# Exploring a minibinder interface on a polyketide cyclase

The surface this binder covers is a mostly hydrophobic helical stretch, together with a neighbouring loop and strand, on a polyketide cyclase from Paenibacillaceae. The starting minibinder, 79 residues long, meets it with its second and third helices. All structures and binding effects here are computed, and only experiments could confirm them.

Target sequence: MATNEYYMPTEWRIKGDIWEVFEICSNFPDYQRWWPSVYLKIDSAGKDLETGGEVYAILSKSKLPYKLRWQSCKTGEQAPHSISLKGTGDLTGHGTWTFQQDGDYVNARFDWYVTADKPLLRYLSPIFKPLFRANHYWAMDRGKESLERELERRRKAGISDPG

Starting binder: SEEEILAEFREALREVEEKYLKRKDLSPKKRRMAFLMEVFKLAVKYFEKADAAGFPENAFEAIYRIVKDIVDDFDRNNQ

Structure prediction before any mutation:
């Protein structure tokens, strides 16, 4: 695996309903609202030539002193169990959300296969790879906290659709 | 000058190295991660200084070599 290539799996255990978790994770443009610690700006950027799906231009924050500009596109989904996506730009690769209901909890897994193509990250990956990994997991930890808050917000507002 | 900016960078890195090698309240793994974070912040700062001073093309390589040397030294002394 090249020095600027990463595989970063994440597992979340979330008290809630799989359909609701799937809907929140599947709605990429809404990440800017519920996951603002990481997703600073998300805009529609046209259609993907291969899939015809909507492309989203993303400005994302790092715990480190840099931002990432990249695009994402959903490449497939099987509701409520999986969402596949690809990315291009400062981060290039693909990822998959998978979900399984386990009693009162959803086990959500995100597998991220990515090349860090931002020049600073690409050039310095040989030395800082553990730090860039840690930054990704920091971002995902913020995501778990944010998803839990969003689920609570929906419960209080009566928006939940557990079906 | 490039020489002055890089000399300043090396000195700043030595201070960070000395600081984190003394953090015996942290495990060696945690020391290394904290050290790497501060080193990366300095690398970004000094890359910006080098860019403003007009040596954009070789700044990454120079910063890389200086960082590699200090990280290798840290790793030799971290435990």

Mutations always refer to the binder. Each design is made from, and compared with, the best design so far, which at first is the starting binder.

## Design 1

What does V39I + Y64F + K68E do to binding?

Prediction: This design binds worse and is set aside. On helix 2, Ile39 touches the target's Phe128 just as valine does. On helix 3, Phe64 keeps tyrosine's contacts with the target's Pro126 and Ile127 and adds Tyr123 and Leu124, while position 68 only grazes Ile127 with either charge. The binder's Phe47 also reaches the target's Leu124. These added contacts do not explain the decline.

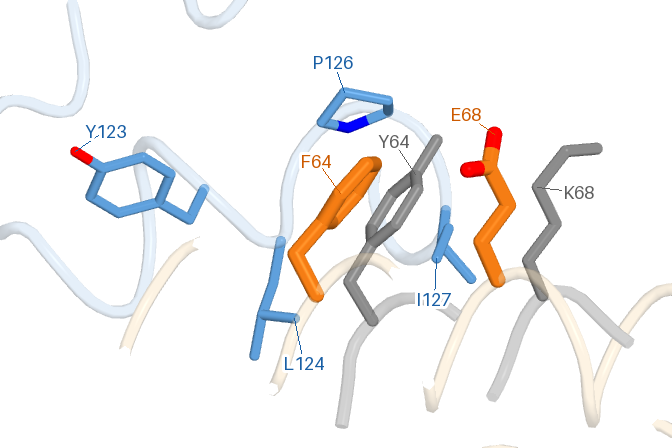
Y64F and K68E beside the target's Tyr123, Leu124, Pro126 and Ile127, with old side chains gray, new ones orange and target residues blue. Each close-up shows one of several predicted models, with close polar atoms joined by dashes; a bond that most other predictions lack is treated as absent in the text.

## Design 2

How does the binder respond to F40M + F60W + K68M?

Prediction: It binds far worse, and the mutations are dropped. No reliable bound arrangement emerges, so the new contacts are unknown. The original Phe40, on helix 2, spans the target's Leu64, Pro65, Tyr66, Leu124, Phe128, Leu131 and Phe132, while Phe60, on helix 3, covers Pro119, Leu120 and Tyr123. Flexible methionine may replace that central ring poorly, or tryptophan may be too bulky, but the mutations cannot be judged separately.

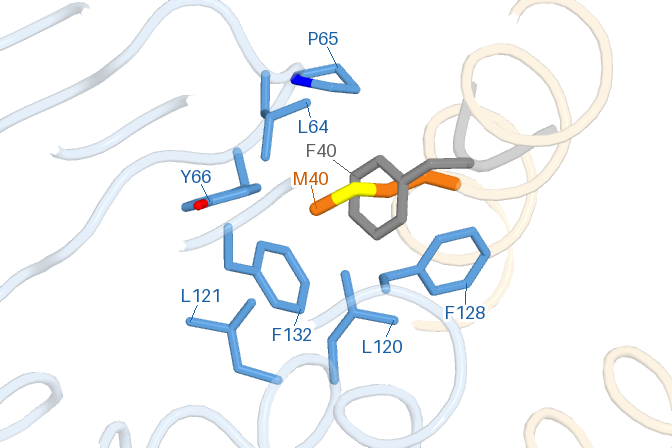
F40M with the target's Leu64, Pro65, Tyr66, Leu120, Leu121, Phe128 and Phe132.

## Design 3

What follows from V44A + Q79N?

Prediction: The pair binds far better, giving a new best design so far. Valine at 44, on helix 2, touches the target's Pro65 and Leu120, whereas alanine touches only Leu120. The binder's Phe47 gains the target's Tyr123 and Leu124, while Val39 and Val67 lose Phe128 and Val71 loses Ile127. A smaller residue at 44 may let the helix settle differently. Terminal position 79 makes no lasting contact either way, though its contribution cannot be excluded.

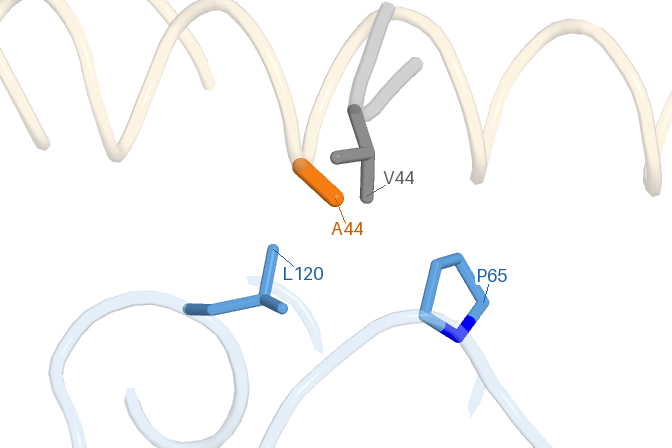
V44A next to the target's Pro65 and Leu120.

## Design 4

Does L36M change binding?

Prediction: Binding is better, so Met36 is carried forward. Both leucine and methionine at this helix 2 position rest on the target's Phe128, and the binder's Val67 now regains its contact with that ring. Methionine's unbranched, adaptable side chain may let both helices fit around it more comfortably.

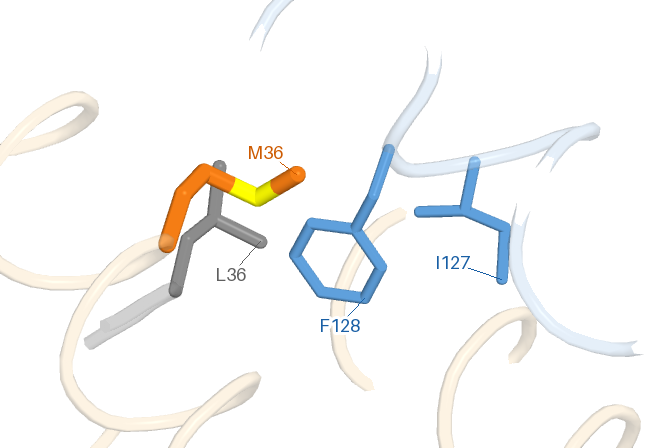
L36M near the target's Ile127 and Phe128.

## Design 5

How does M36K + F60H + Y64R compare?

Prediction: This more polar design binds worse and is not kept. Lys36 still touches the target's Phe128 and adds a hydrogen bond to the Ile127 backbone. His60 keeps Tyr123 and adds Pro119. Arg64 retains Tyr123 and Leu124 but gives up Pro126 and Ile127, which tyrosine covers at this stage. The cost of placing charges against a greasy surface may outweigh the new bond.

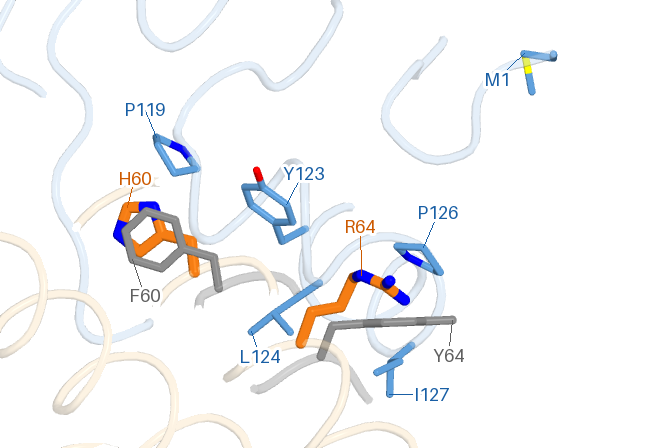
Y64R and F60H with the target's Pro119, Tyr123, Leu124, Pro126 and Ile127.

## Design 6

What is the effect of E48D + N58S + F60Y?

Prediction: The combination binds better and becomes the best design so far. Tyr60 extends phenylalanine's contact with the target's Tyr123 to Pro119, and aromatic rings often pack well on proline. Positions 48, on helix 2, and 58, on helix 3, have no persistent target contact before or after. They could still act through the binder's own structure, so the gain belongs to the set.

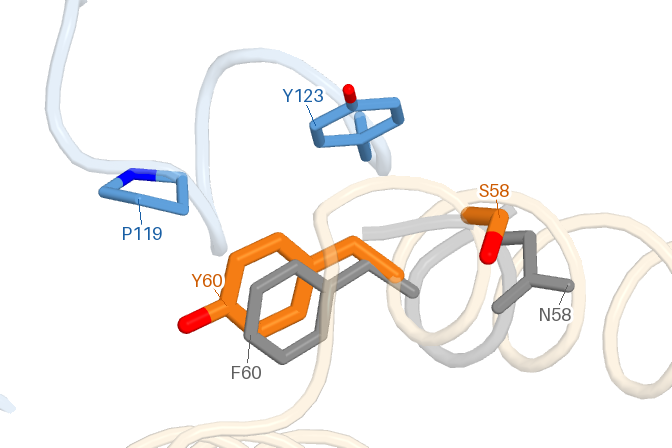
F60Y and N58S, shown with the target's Pro119 and Tyr123.

## Design 7

What happens with E57D?

Prediction: Binding is about the same, and Glu57 stays. This helix 3 glutamate forms a salt bridge with the target's Arg122 and both hydrogen-bonds to and lies against Tyr123. The shorter aspartate merely brushes Tyr123. The lost polar bonds apparently contribute little, perhaps because water competes for the same groups.

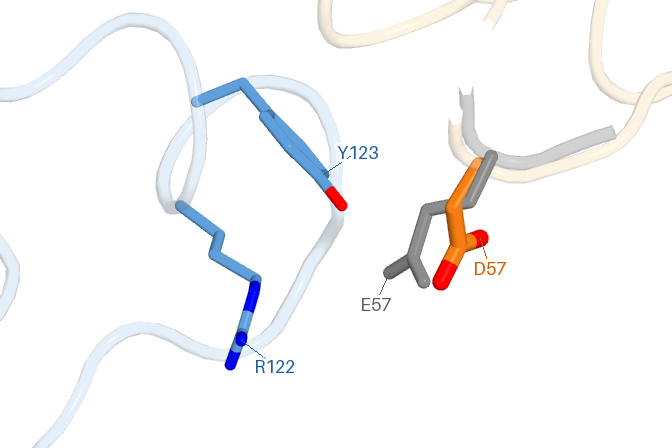
E57D beside the target's Arg122 and Tyr123.

## Design 8

How does F47L affect the complex?

Prediction: The mutant binds far worse, so Phe47 remains. From helix 2, its ring covers the target's Pro119, Leu120, Tyr123 and Leu124. Leucine reaches only the two leucines, and the binder's Phe40 also loses Leu124. Hydrophobicity alone seems insufficient here without the ring's breadth.

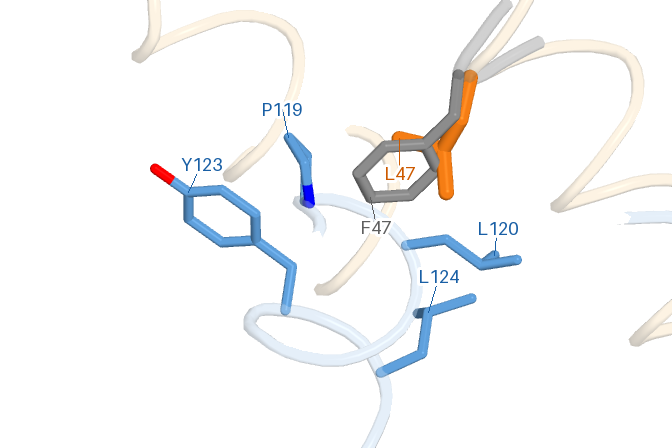
F47L among the target's Pro119, Leu120, Tyr123 and Leu124.

## Design 9

And what about F47K?

Prediction: Lysine also binds far worse and is discarded. Of the ring's partners on the target, it keeps only Leu120. Contacts shift elsewhere too: the binder's Met33 and Met37 pick up the target's Leu131, Phe40 trades Leu131 for Leu121, Ala44 leaves Leu120, and the Glu57 salt bridge breaks. As with leucine, the missing ring is a likely cause, here with a charge added to a nonpolar site.

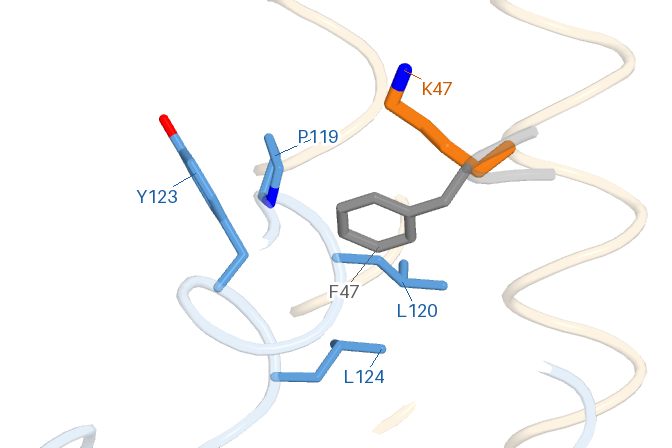
F47K among the target's Pro119, Leu120, Tyr123 and Leu124.

## Design 10

Where does Y64L + V67L lead?

Prediction: It leads to far worse binding, and neither mutation is retained. Tyr64 lies across the target's Tyr123, Leu124, Pro126 and Ile127, but leucine holds only Ile127. One turn along helix 3, Leu67 exchanges valine's packing on Ile127 and Phe128 for glancing contact with Leu124 and Ile127. The binder's Lys68 settles on Ile127, but Tyr60 loses Pro119 and Glu57 loses its salt bridge, suggesting that the helix sits less snugly.

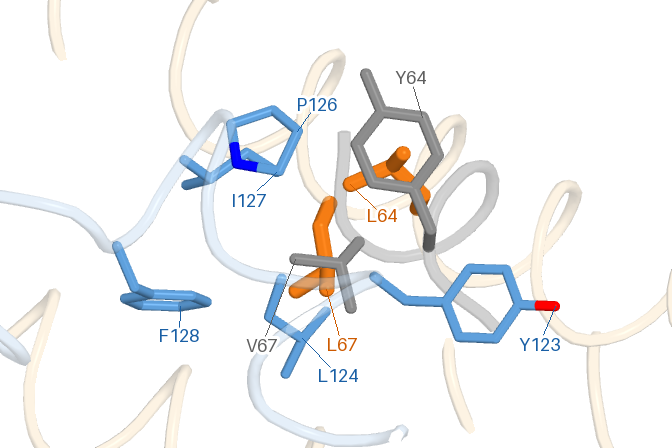
Y64L and V67L with the target's Tyr123, Leu124, Pro126, Ile127 and Phe128.

## Design 11

What results from A43Y + Y60F + K68R?

Prediction: The design binds far worse and is left behind. On helix 2, Ala43 scarcely meets the target's Leu120 and Leu124, whereas tyrosine presses on both and hydrogen-bonds to the Leu120 backbone. Arg68 makes fuller contact with Ile127 than lysine does. However, Phe60 lacks the Pro119 contact, the binder's Phe47 loses Leu124, and the Glu57 salt bridge disappears. The large residue at 43 may crowd Phe47, although it is not tested alone.

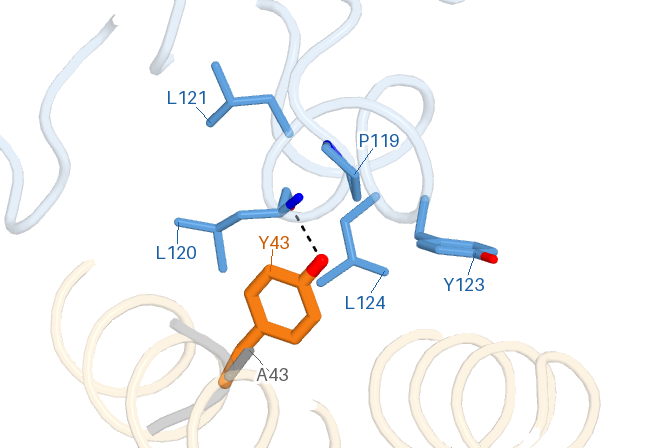
A43Y near the target's Pro119, Leu120, Leu121, Tyr123 and Leu124.

## Design 12

How does F47L + Y64R fare?

Prediction: Far worse binding leaves the best design so far unchanged. Leu47 again misses the target's Pro119 and Tyr123, while Arg64 keeps Tyr123 and Pro126 but loses Leu124 and Ile127. Since F47L alone is already very costly, arginine's share is unclear.

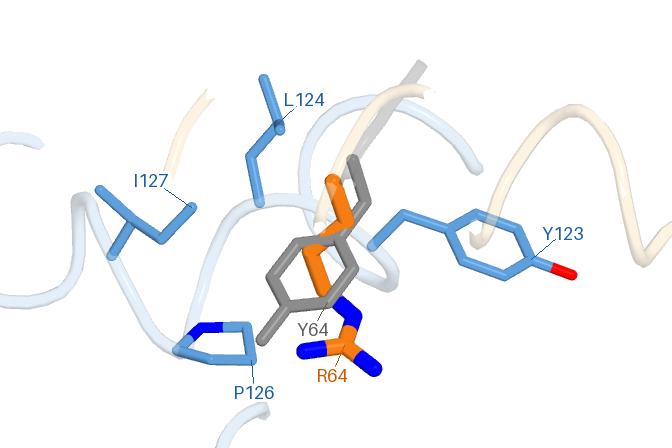
Y64R against the target's Tyr123, Leu124, Pro126 and Ile127.

## Design 13

What does M36L + A44V + Y60F bring?

Prediction: Restoring these starting residues makes the design bind worse, so it is not adopted. Leu36 still meets the target's Phe128, Phe60 still meets Pro119 and Tyr123, and Val44 adds Pro65 to Leu120. The contacts offer no clear explanation, but the result supports Met36, Ala44 and Tyr60 as a group.

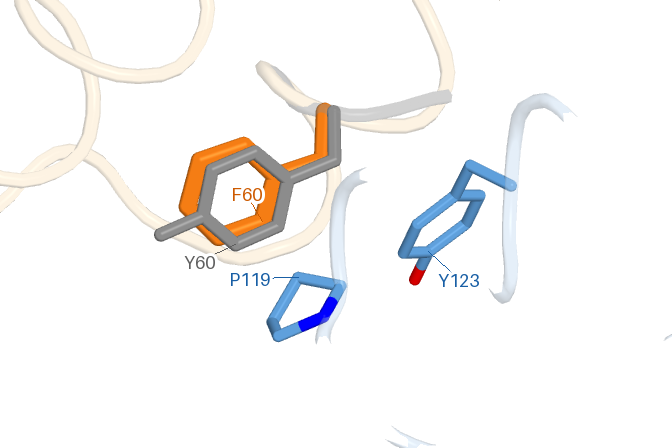
Y60F beside the target's Pro119 and Tyr123.

## Design 14

What does Y64L do by itself?

Prediction: It binds worse, and tyrosine is kept. Leucine touches the target's Tyr123 and Ile127 but misses Leu124 and Pro126, probably because it lacks a broad, flat face. The decline is smaller than in Design 10, which suggests that V67L adds a penalty there.

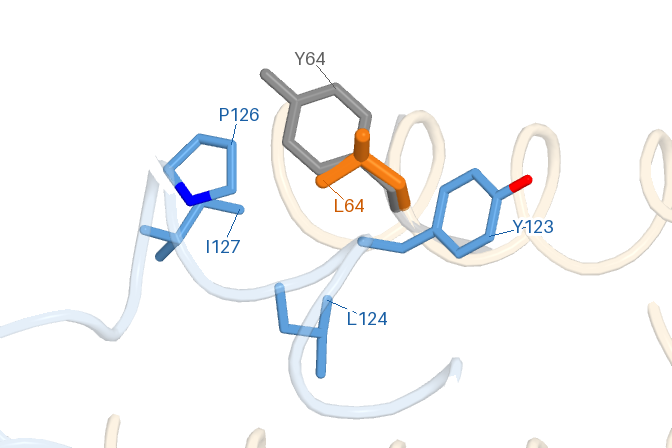
Y64L with the target's Tyr123, Leu124, Pro126 and Ile127.

## Design 15

How does Y64H perform?

Prediction: Histidine likewise binds worse and is passed over. It keeps the target's Pro126 and Ile127 and hydrogen-bonds to the Tyr123 backbone, but no longer packs against Tyr123 or Leu124. That bond apparently cannot compensate for a smaller, more polar ring.

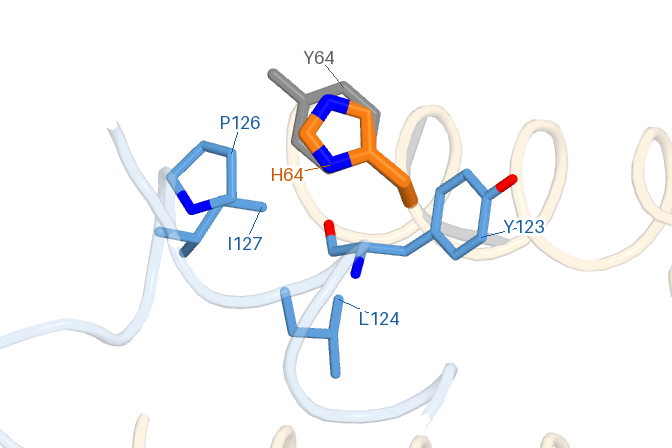
Y64H with the target's Tyr123, Leu124, Pro126 and Ile127.

## Design 16

Does E61A make a difference?

Prediction: Binding is essentially unchanged, so Glu61 stays. On helix 3, glutamate only skims the target's Tyr123, while alanine rests against it. Such a small added contact seems to count for little.

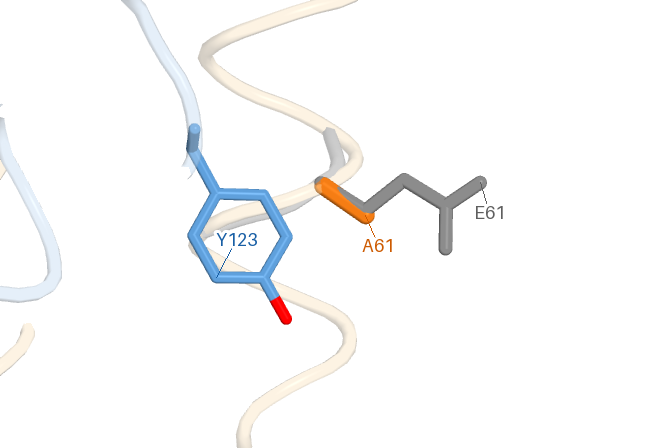
E61A next to the target's Tyr123.

## What this target wants from a binder

The best design overall is Design 6, carrying L36M + V44A + E48D + N58S + F60Y + Q79N. It is predicted to bind far better than the starting binder, and its interface is modelled with confidence.

Final binder: SEEEILAEFREALREVEEKYLKRKDLSPKKRRMAFMMEVFKLAAKYFDKADAAGFPESAYEAIYRIVKDIVDDFDRNNN

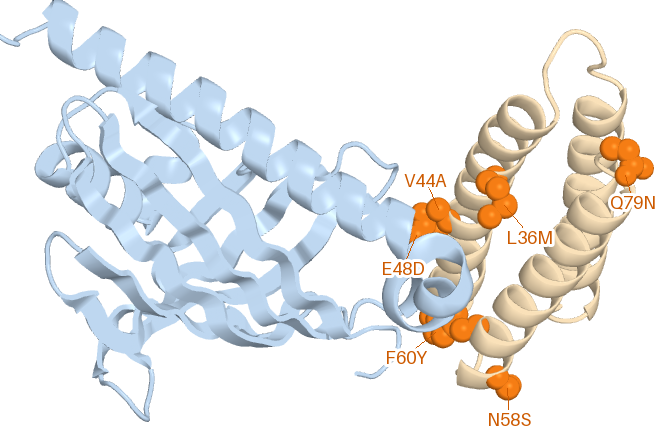
The whole final complex, with the target pale blue, the binder pale orange and side chains that differ from the start as orange spheres.

The predictions favor broad aromatic side chains at the heart of the interface. The clearest cases are the binder's Phe47, over the target's Pro119, Leu120, Tyr123 and Leu124, and its Tyr64, over Tyr123, Leu124, Pro126 and Ile127. The binder's Phe40 links the target's loop and strand to its helical surface, and Tyr60 covers Pro119 and Tyr123, though neither position is tested alone.

Around these rings, the predictions favor flexible, nonpolar Met36 against the target's Phe128 and, less certainly, compact residues at binder positions 43, 44 and 67. The binder's Met37 adds contact with the target's Leu64, while Glu57 and Glu61 each tolerate the shorter residue tried. The predictions argue against replacing the rings at 47 and 64 with smaller or charged side chains, and against trading hydrophobic fit for an extra hydrogen bond.